# A minibinder against a bacterial tautomerase

The binder covered the exposed edge of a β-strand and the largely hydrophobic face of a neighbouring helix on its target, a tautomerase from Pseudomonadota.

Target sequence: MPVVTVRILKEDTTAEQKAQVINGITQVLETALGKDPAKIIVMIDEVEPENMGVGGQSIIERRKSS

Starting minibinder, 85 residues: GNVTIVIRHKGKTVTVTVRYEDENGVSVKTVTVQAEDESYIEIEVEFEAESKRQVRELLYRAALLALGDKALADAVMEKMRDFLQ

Structure prediction before any mutation:
Amino acid sequence: MPVVTVRILKEDTTAEQKAQVINGITQVLETALGKDPAKIIVMIDEVEPENMGVGGQSIIERRKSS
Amino acid sequence: GNVTIVIRHKGKTVTVTVRYEDENGVSVKTVTVQAEDESYIEIEVEFEAESKRQVRELLYRAALLALGDKALADAVMEKMRDFLQ
């Protein structure tokens, strides 16, 4: 059973856009692996900017210096 | 065998790790490429593959999805070429 986790920065992504991502990923796995779509799990984790960091700075900190 | 692909785009740094487990044990390779634009996305795919060809095909499609840049995806595939033969 294929399992996909997508972790992205939380922004103004709509439920419709997330549904499109889930469907698109499912189709890629079906095509590449020949697996039954009903057995493909896709999870989307949205990370708050204060909870994600690069180079020792949170996204909040990086955006202040842009 | 059991396969895990992790594609991480954090800032301008892209890392891709492929872990492949079969009857002979576990093989792991991580490659790094640099992007021109910043992005913040991670995709992890865990699946059972019948061949290294399936791993190559899924890695390429996952890289295209995660990175949205054919040149970056191609660079990843080149660095992984010998590992997935």
């Amino acid at each position: 059973m294929p399992v996909v986790t997508v972790r992205i920065l939380k922004e103004d992504t709509t439920a419709e856009q997330k549904a499109q991502v889930i469907n698109g990923i499912t189709q890629v796995l079906e095509t590449a692996l020949g697996k039954d779509p009903a057995k493909i799990i896709v999870m989307i984790d949205e990370v708050e900017p204060e909870n994600m960091g690069v180079g020792g700075q949170s996204i909040i900190e990086r955006r202040k210096s842009s | 065998g059991n396969v895990t692909i992790v594609i991480r785009h954090k800032g301008k740094t892209v890392t891709v790790t492929v872990r492949y487990e079969d009857e002979n044990g576990v093989s792991v390779k991580t490659v790094t490429v640099q992007a021109e634009d910043e992005s913040y996305i991670e995709i992890e795919v865990e699946f059972e593959a019948e061949s290294k060809r399936q791993v190559r095909e899924l890695l390429y499609r996952a890289a295209l999805l995660a990175l949205g840049d054919k040149a970056l995806a191609d660079a990843v595939m080149e660095k992984m070429r010998d590992f997935l033969q």

Every structure and every effect on binding came from computational prediction, and none was measured.

At the start, the binder's fourth strand paired with the target's strand through backbone hydrogen bonds from binder Glu42, Glu44 and Glu46 to target Arg7, Thr5 and Val3. The binder's first helix laid Leu58, Arg61 and Leu65 against the target's helix. Each mutant was made from the working design, the best sequence up to that point, and compared with it.

## The paired strands

The first mutant combined E42K and E57K. Binder Glu42 had formed a salt bridge with target Arg7 alongside their backbone bond, while Glu57 had only grazed target Ala32. Predicted affinity fell sharply, and the mutant was dropped. It could not be placed reliably on the target. A lysine facing Arg7 would put like charges together, a plausible cause, although this pair did not separate the two mutations.

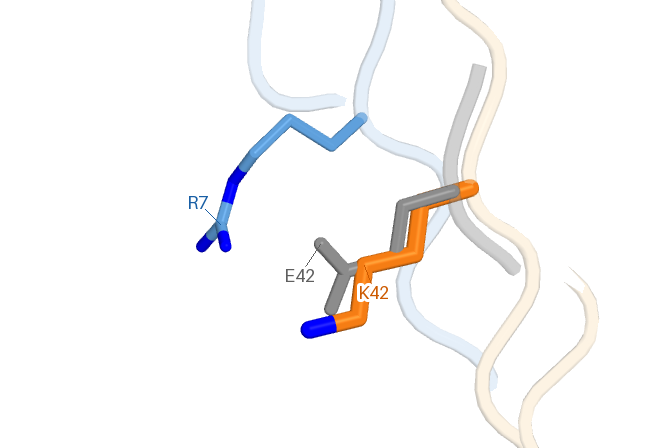
E42K beside target Arg7, with the old side chain in gray, the new one in orange and the target's residues in blue. In every panel, a dashed line is a polar contact in that particular model; only those that persist from model to model count as bonds in the text.

E44K reversed the charge of binder Glu44, whose backbone had bonded to target Thr5. The mutant scored far below the working design and was set aside. No dependable binding arrangement emerged. Lysine can make the same backbone bond as glutamate, so the original contact did not explain the loss in this sequence.

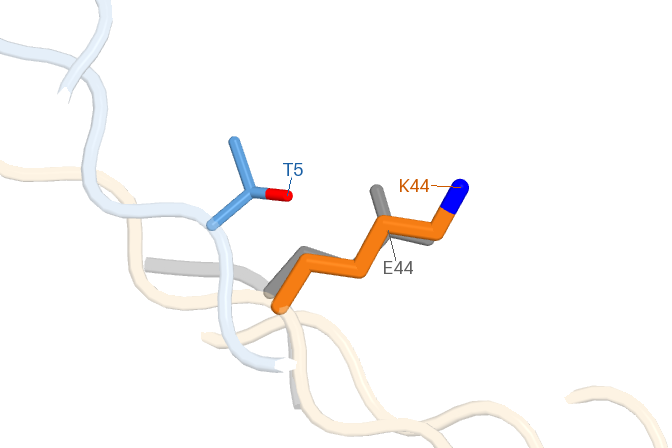
E44K beside target Thr5.

## The facing helices

L58Y and L65G changed two leucines of the binder's helix. Leu58 had rested against target Leu29, Ala32 and Leu33, and Leu65 against target Ile25. The modelled interaction became much weaker, and neither mutation was kept. The binder's placement was too uncertain to read contacts from. Tyrosine may have crowded its site, while glycine removed a hydrophobic side chain and may have loosened the helix.

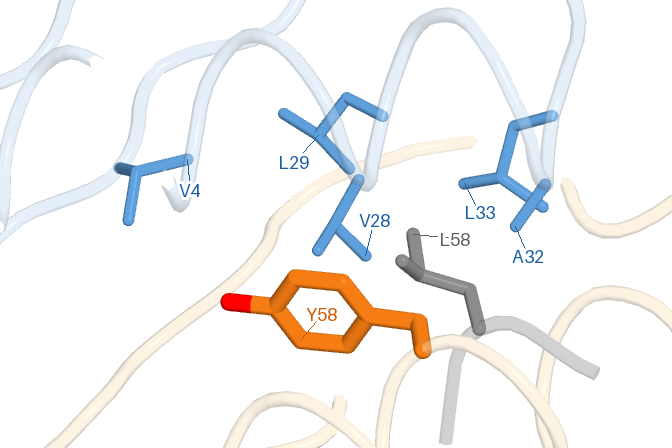
L58Y among target Val4, Val28, Leu29, Ala32 and Leu33.

The next mutant carried I43G, R61T and L65A. Binder Ile43 had touched target Val6, Arg61 had lain along target Val28 and Thr31, and Leu65 had met target Ile25. Together the mutations were predicted to impair binding severely, so the starting sequence remained the working design. Again there was no trustworthy complex. All three shortened a side chain, probably stripping packing from both strand and helix.

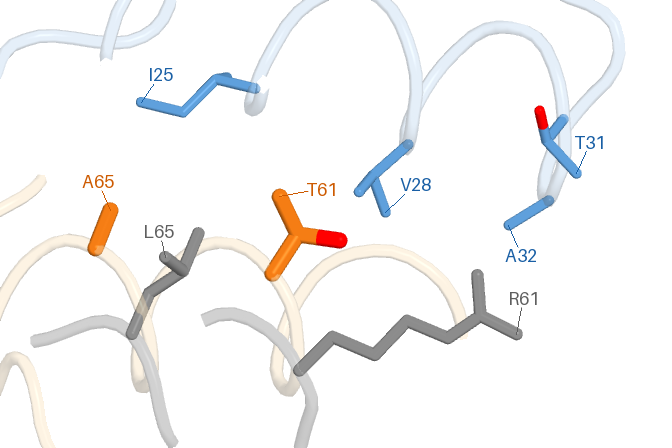
R61T and L65A opposite target Ile25, Val28, Thr31 and Ala32.

## The rim beside a target loop

K10I altered the binder's first strand, where Lys10 had brushed Val54 in a target loop. Predicted affinity rose, and this mutant became the working design. Ile10 still made only glancing contact. Elsewhere, binder Arg61 gained a hydrogen bond to target Thr31, while binder Tyr40 and Ile41 lost their packing against target Val54 and Val6, respectively. Isoleucine suits β-strands and may have steadied the binder's sheet, but the contacts offered no clear explanation.

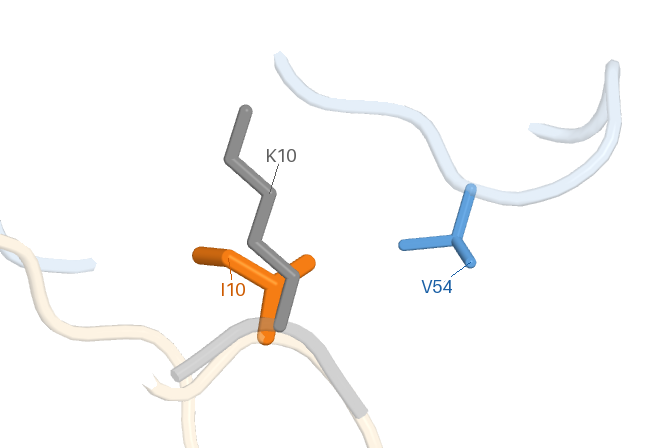
K10I near target Val54.

## Side chains along the pairing strand

I43M and F47A were made together. In the working design, Ile43 had contacted target Val6, and Phe47 target Leu33. The pair was predicted to improve binding, and both were carried forward. Met43 kept Val6 and also reached target Ile25, whereas Ala47 scarcely met target Pro2 and Leu33. Binder Ile41 regained target Val6 and Leu65 picked up target Gly24, but Leu58 lost target Leu29, and Arg61 exchanged its hydrogen bond to target Thr31 for packing. The long, flexible methionine may have helped by spanning the target's strand and helix, though either mutation could have contributed.

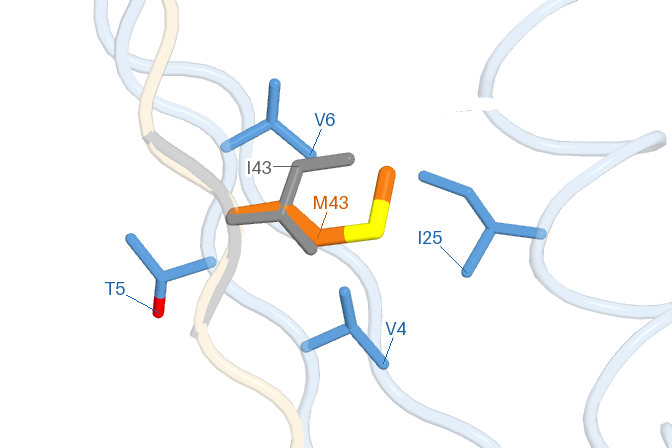
I43M with target Val4, Thr5, Val6 and Ile25.

M43A then replaced the methionine lying against target Val6 and Ile25. The modelled interaction weakened, and Met43 stayed. Ala43 only skimmed target Thr5 and Val6, and new packing between binder Ala47 and target Pro2 did not compensate. This single mutation suggested that position 43 needed enough hydrophobic bulk to fill the space between the target's strand and helix.

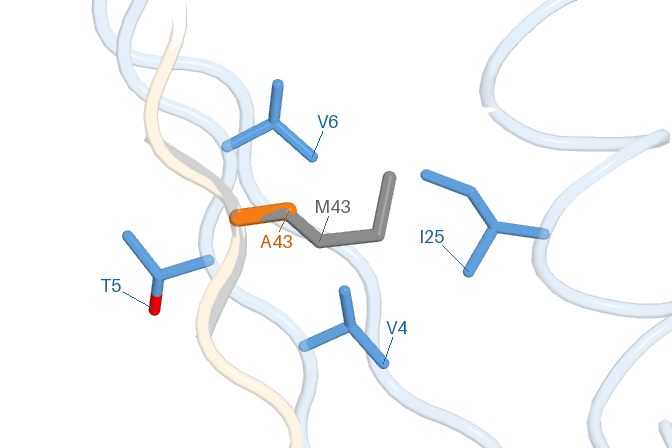
M43A with target Val4, Thr5, Val6 and Ile25.

## The edges of the interface

Y40V came with E57D. Binder Tyr40 had made a backbone hydrogen bond to target Leu9 and nestled among target Leu9, Met52 and Ile59, while Glu57 by now leaned on target Ala32. The mutant scored below the working design and was discarded. Asp57 kept its contact, but Val40 lost both Ile59 and the backbone bond. Valine was probably too small for the patch that the aromatic ring had covered, although aspartate's poor fit to helices may also have mattered.

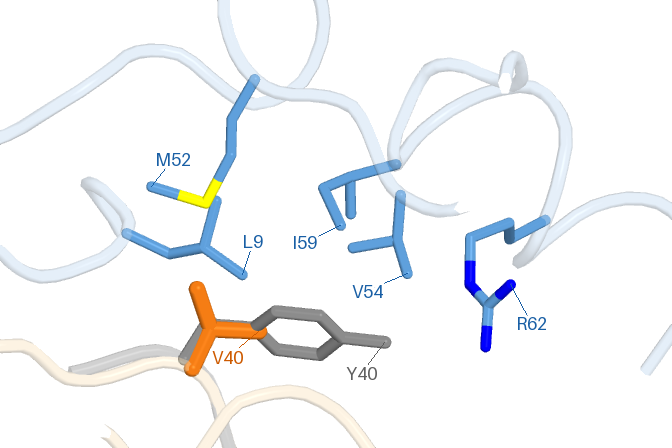
Y40V among target Leu9, Met52, Val54, Ile59 and Arg62.

Another mutant combined I10F, E42Y and L58V. Binder Ile10 had grazed target Val54, Glu42 had held its salt bridge to target Arg7, and Leu58 had touched target Ala32 and Leu33. Predicted affinity was about the same, and the working design stood. Phe10 settled against Val54, Tyr42 lay along Arg7 with the backbone bond intact, and Val58 retained only Leu33. Binder Tyr40 gained a hydrogen bond to target Arg62, and binder Arg61 switched back from packing to hydrogen bonding with target Thr31. Gains and losses may have cancelled, and the salt bridge appeared dispensable in this combination.

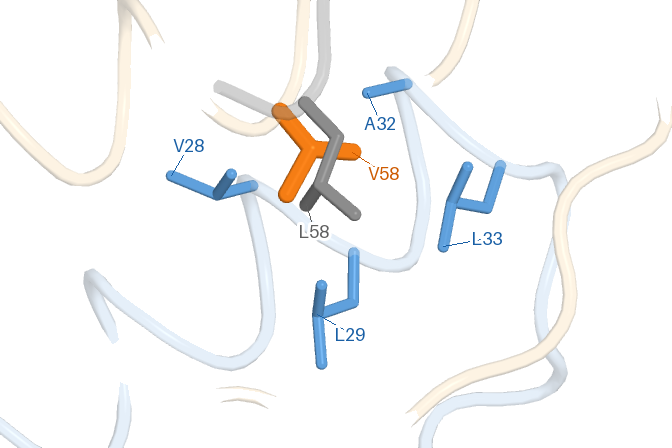
L58V facing target Val28, Leu29, Ala32 and Leu33.

Y40I, E44Q and Q54L followed. Binder Tyr40 had covered target Leu9, Met52 and Ile59, Glu44 had paired with target Thr5, and Gln54 had rested on target Leu33. The combination was expected to hurt binding and was not kept. Ile40 held only Met52 and lost the backbone bond to Leu9, while Leu54 barely reached target Ala32 and Leu33. Gln44 preserved its backbone bond, and binder Arg61 gained contact with target Ala32. Poorer packing at positions 40 and 54 was a likely cause.

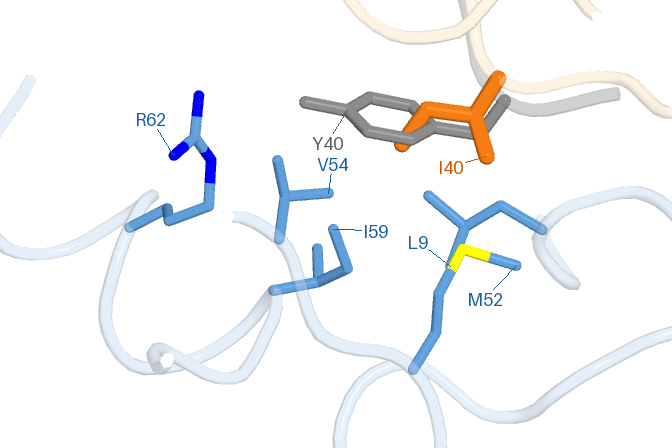
Y40I among target Leu9, Met52, Val54, Ile59 and Arg62.

Y40I was also paired with A62Q. Binder Tyr40 had occupied the same patch, and binder Ala62 had just brushed target Val28. Predicted affinity fell, leaving the working design as it was. This time Ile40 touched target Leu9, Met52 and Ile59, but it again lacked the backbone bond. Gln62 reached Val28, binder Leu58 traded target Ala32 for Leu29, and binder Arg61 lost its packing on target Thr31. Every replacement of Tyr40 had lost the bond to Leu9, suggesting that β-branched residues seated this end of the strand less well, though none was tested alone. A polar glutamine may also have suited its hydrophobic surroundings poorly.

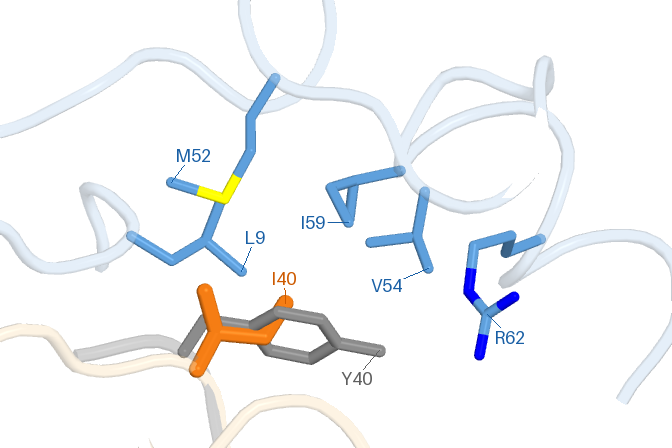
Y40I, from the mutant that also carried A62Q, with target Leu9, Met52, Val54, Ile59 and Arg62.

## The core between strand and helix

E44K, A62M and L65I were introduced together. Binder Glu44 had bonded to the backbone of target Thr5, Ala62 had hardly reached target Val28, and Leu65 had lain against target Gly24 and Ile25. The modelled interaction grew stronger, and all three entered the working design. Met62 fitted against target Ile25, Val28 and Leu29, Ile65 kept Ile25, and Lys44 kept the backbone bond. Binder Arg61 moved from packing to hydrogen bonding with target Thr31, Glu42 lost its salt bridge to target Arg7, and Leu58 lost target Ala32.

Methionine plausibly filled hydrophobic space that alanine had left open, but its share of the gain was not isolated. E44K alone had been predicted to impair binding greatly in the starting sequence, so its effect either depended on the surrounding sequence or was outweighed here.

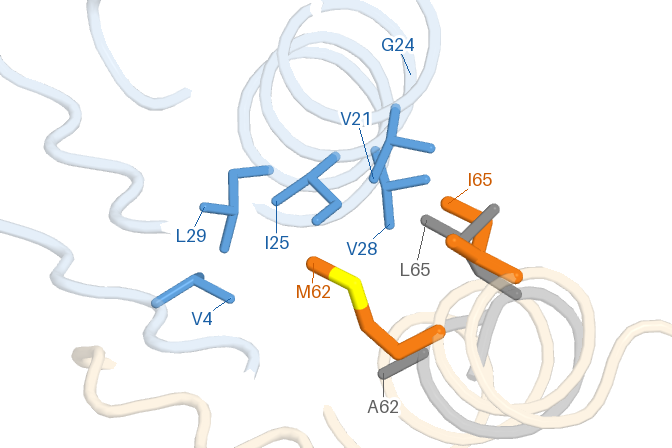
L65I and A62M with target Val4, Val21, Gly24, Ile25, Val28 and Leu29.

The next set was M43S, A49V and R61Y. Binder Met43 had bridged target Val6 and Ile25, Ala49 had skimmed target Leu33, and Arg61 had lain on target Val28 while hydrogen bonding to Thr31. Predicted affinity dropped steeply, and the set was rejected. Ser43 made only faint contact with the target's strand, and Tyr61 kept Val28 without the hydrogen bond. Binder Met62 lost target Val28 and Leu29, and Glu57 lost target Ala32. New packing of Val49 on target Leu33 and Tyr40 on target Val54 did not compensate, nor did the restored Glu42 salt bridge. A small polar residue at position 43 probably left the core underfilled, consistent with M43A, and losing Arg61 may have added to the cost.

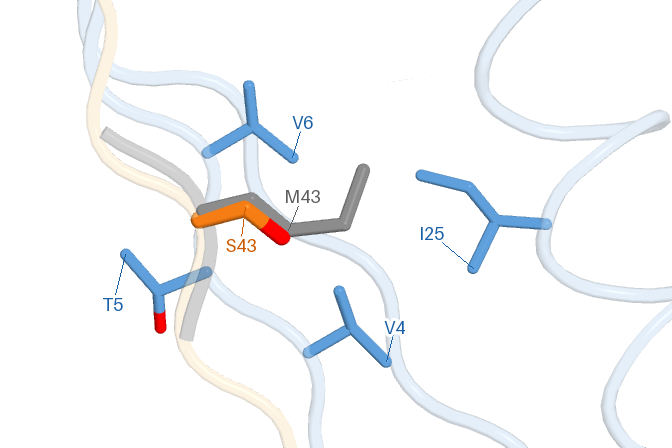
M43S with target Val4, Thr5, Val6 and Ile25.

V45F, R61L and M62W changed the same region. Binder Val45 had touched target Val4, Arg61 had engaged target Val28 and Thr31, and Met62 had contacted target Ile25, Val28 and Leu29. The mutant scored far below the working design and was dropped. Phe45 and Trp62 both pressed on target Val4 and Leu29, with Trp62 also on Ile25, while binder Ile65 shifted from target Ile25 to Val28. Leu61 kept Val28 but lost the hydrogen bond. Binder Glu57 lost target Ala32, although Ala47 gained target Pro2 and the Glu42 salt bridge returned. Two large aromatic side chains may have overfilled the core, an effect that could not be separated from the loss of Arg61.

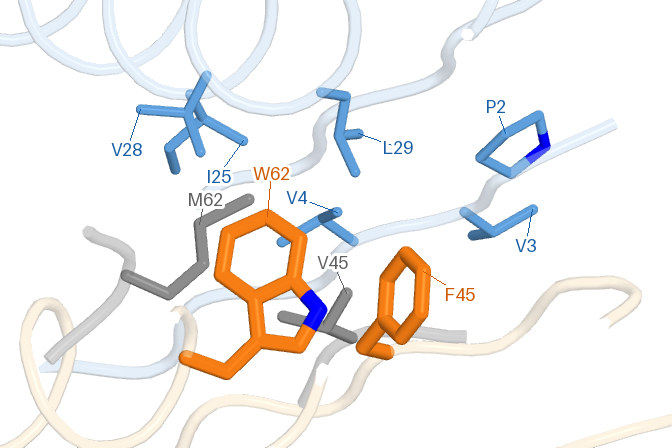
M62W and V45F with target Pro2, Val3, Val4, Ile25, Val28 and Leu29.

## Around the tip of the target helix

L58M replaced the binder leucine that had rested on target Leu33. The modelled interaction was essentially unchanged, and Leu58 was retained. Met58 kept Leu33 and added target Val28, perhaps to little effect because binder Arg61 and Met62 already covered that valine.

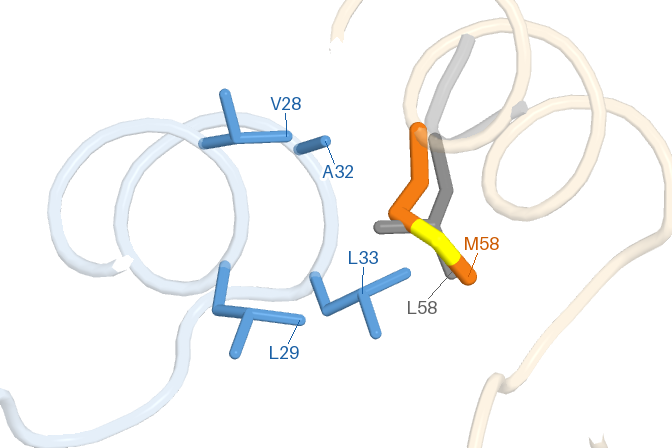
L58M facing target Val28, Leu29, Ala32 and Leu33.

E57K, now on its own, changed the binder glutamate that had leaned on target Ala32. Predicted affinity held roughly steady, and Glu57 stayed. Lys57 only grazed Ala32, suggesting that neither this contact nor the charge mattered much. That pointed toward E42K as the main liability in the first mutant, although the surrounding sequence had since changed.

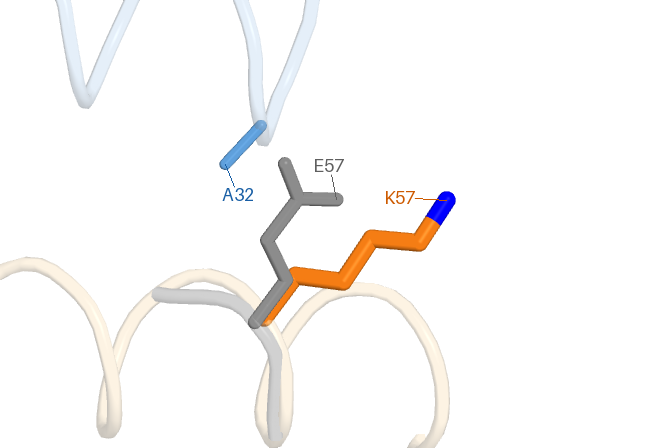
E57K beside target Ala32.

E48D shortened binder Glu48, which had made a backbone hydrogen bond to target Lys35. The mutant scored about level with the working design and was not adopted. Asp48 kept both the bond and the charge, so side-chain length probably mattered little here.

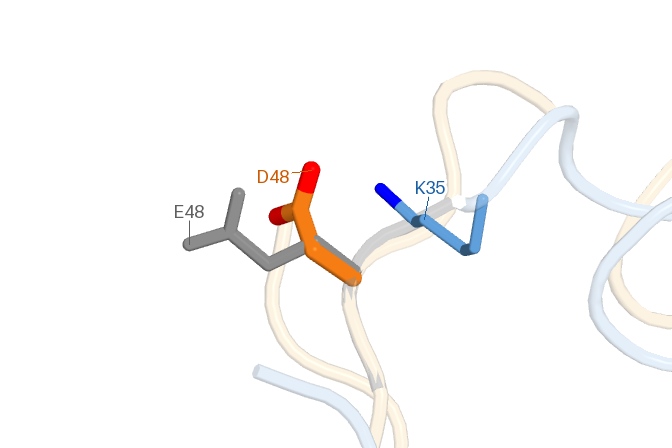
E48D beside target Lys35.

## The whole interface

The best design carried K10I, I43M, E44K, F47A, A62M and L65I, and its predicted binding was far stronger than that of the starting sequence.

Final sequence: GNVTIVIRHIGKTVTVTVRYEDENGVSVKTVTVQAEDESYIEMKVEAEAESKRQVRELLYRMALIALGDKALADAVMEKMRDFLQ

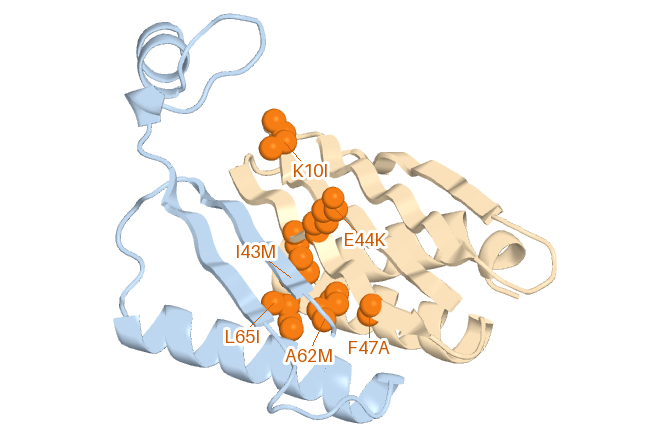
The final complex, with the target in pale blue, the binder in pale orange and the side chains that differ from the start as orange spheres.

The predictions favored a binder strand that extended the target's sheet, with the backbones of positions 40, 42, 44 and 46 paired to target Leu9, Arg7, Thr5 and Val3. Along that strand, they favored an aromatic Tyr40 over target Leu9, Met52 and Ile59, and a long hydrophobic Met43 reaching target Val6 and Ile25, flanked by the aliphatic Ile41 and Val45. On the binder's helix, the preferred combination placed a flexible, nonpolar Met62 against target Ile25, Val28 and Leu29, with medium-sized hydrophobic residues at 58 and 65. Binder Arg61 supplied both packing on target Val28 and a hydrogen bond to target Thr31. Binder positions 48 and 57 tolerated the single mutations tried, and position 47 did not need a ring.

The predictions argued most directly against a small side chain at binder position 43. On the evidence of combined mutations, they also disfavored valine or isoleucine at 40, lysine at 42 opposite target Arg7, tyrosine at 58, replacement of Arg61, glycine or alanine at 65, and large aromatic residues at 45 and 62 together.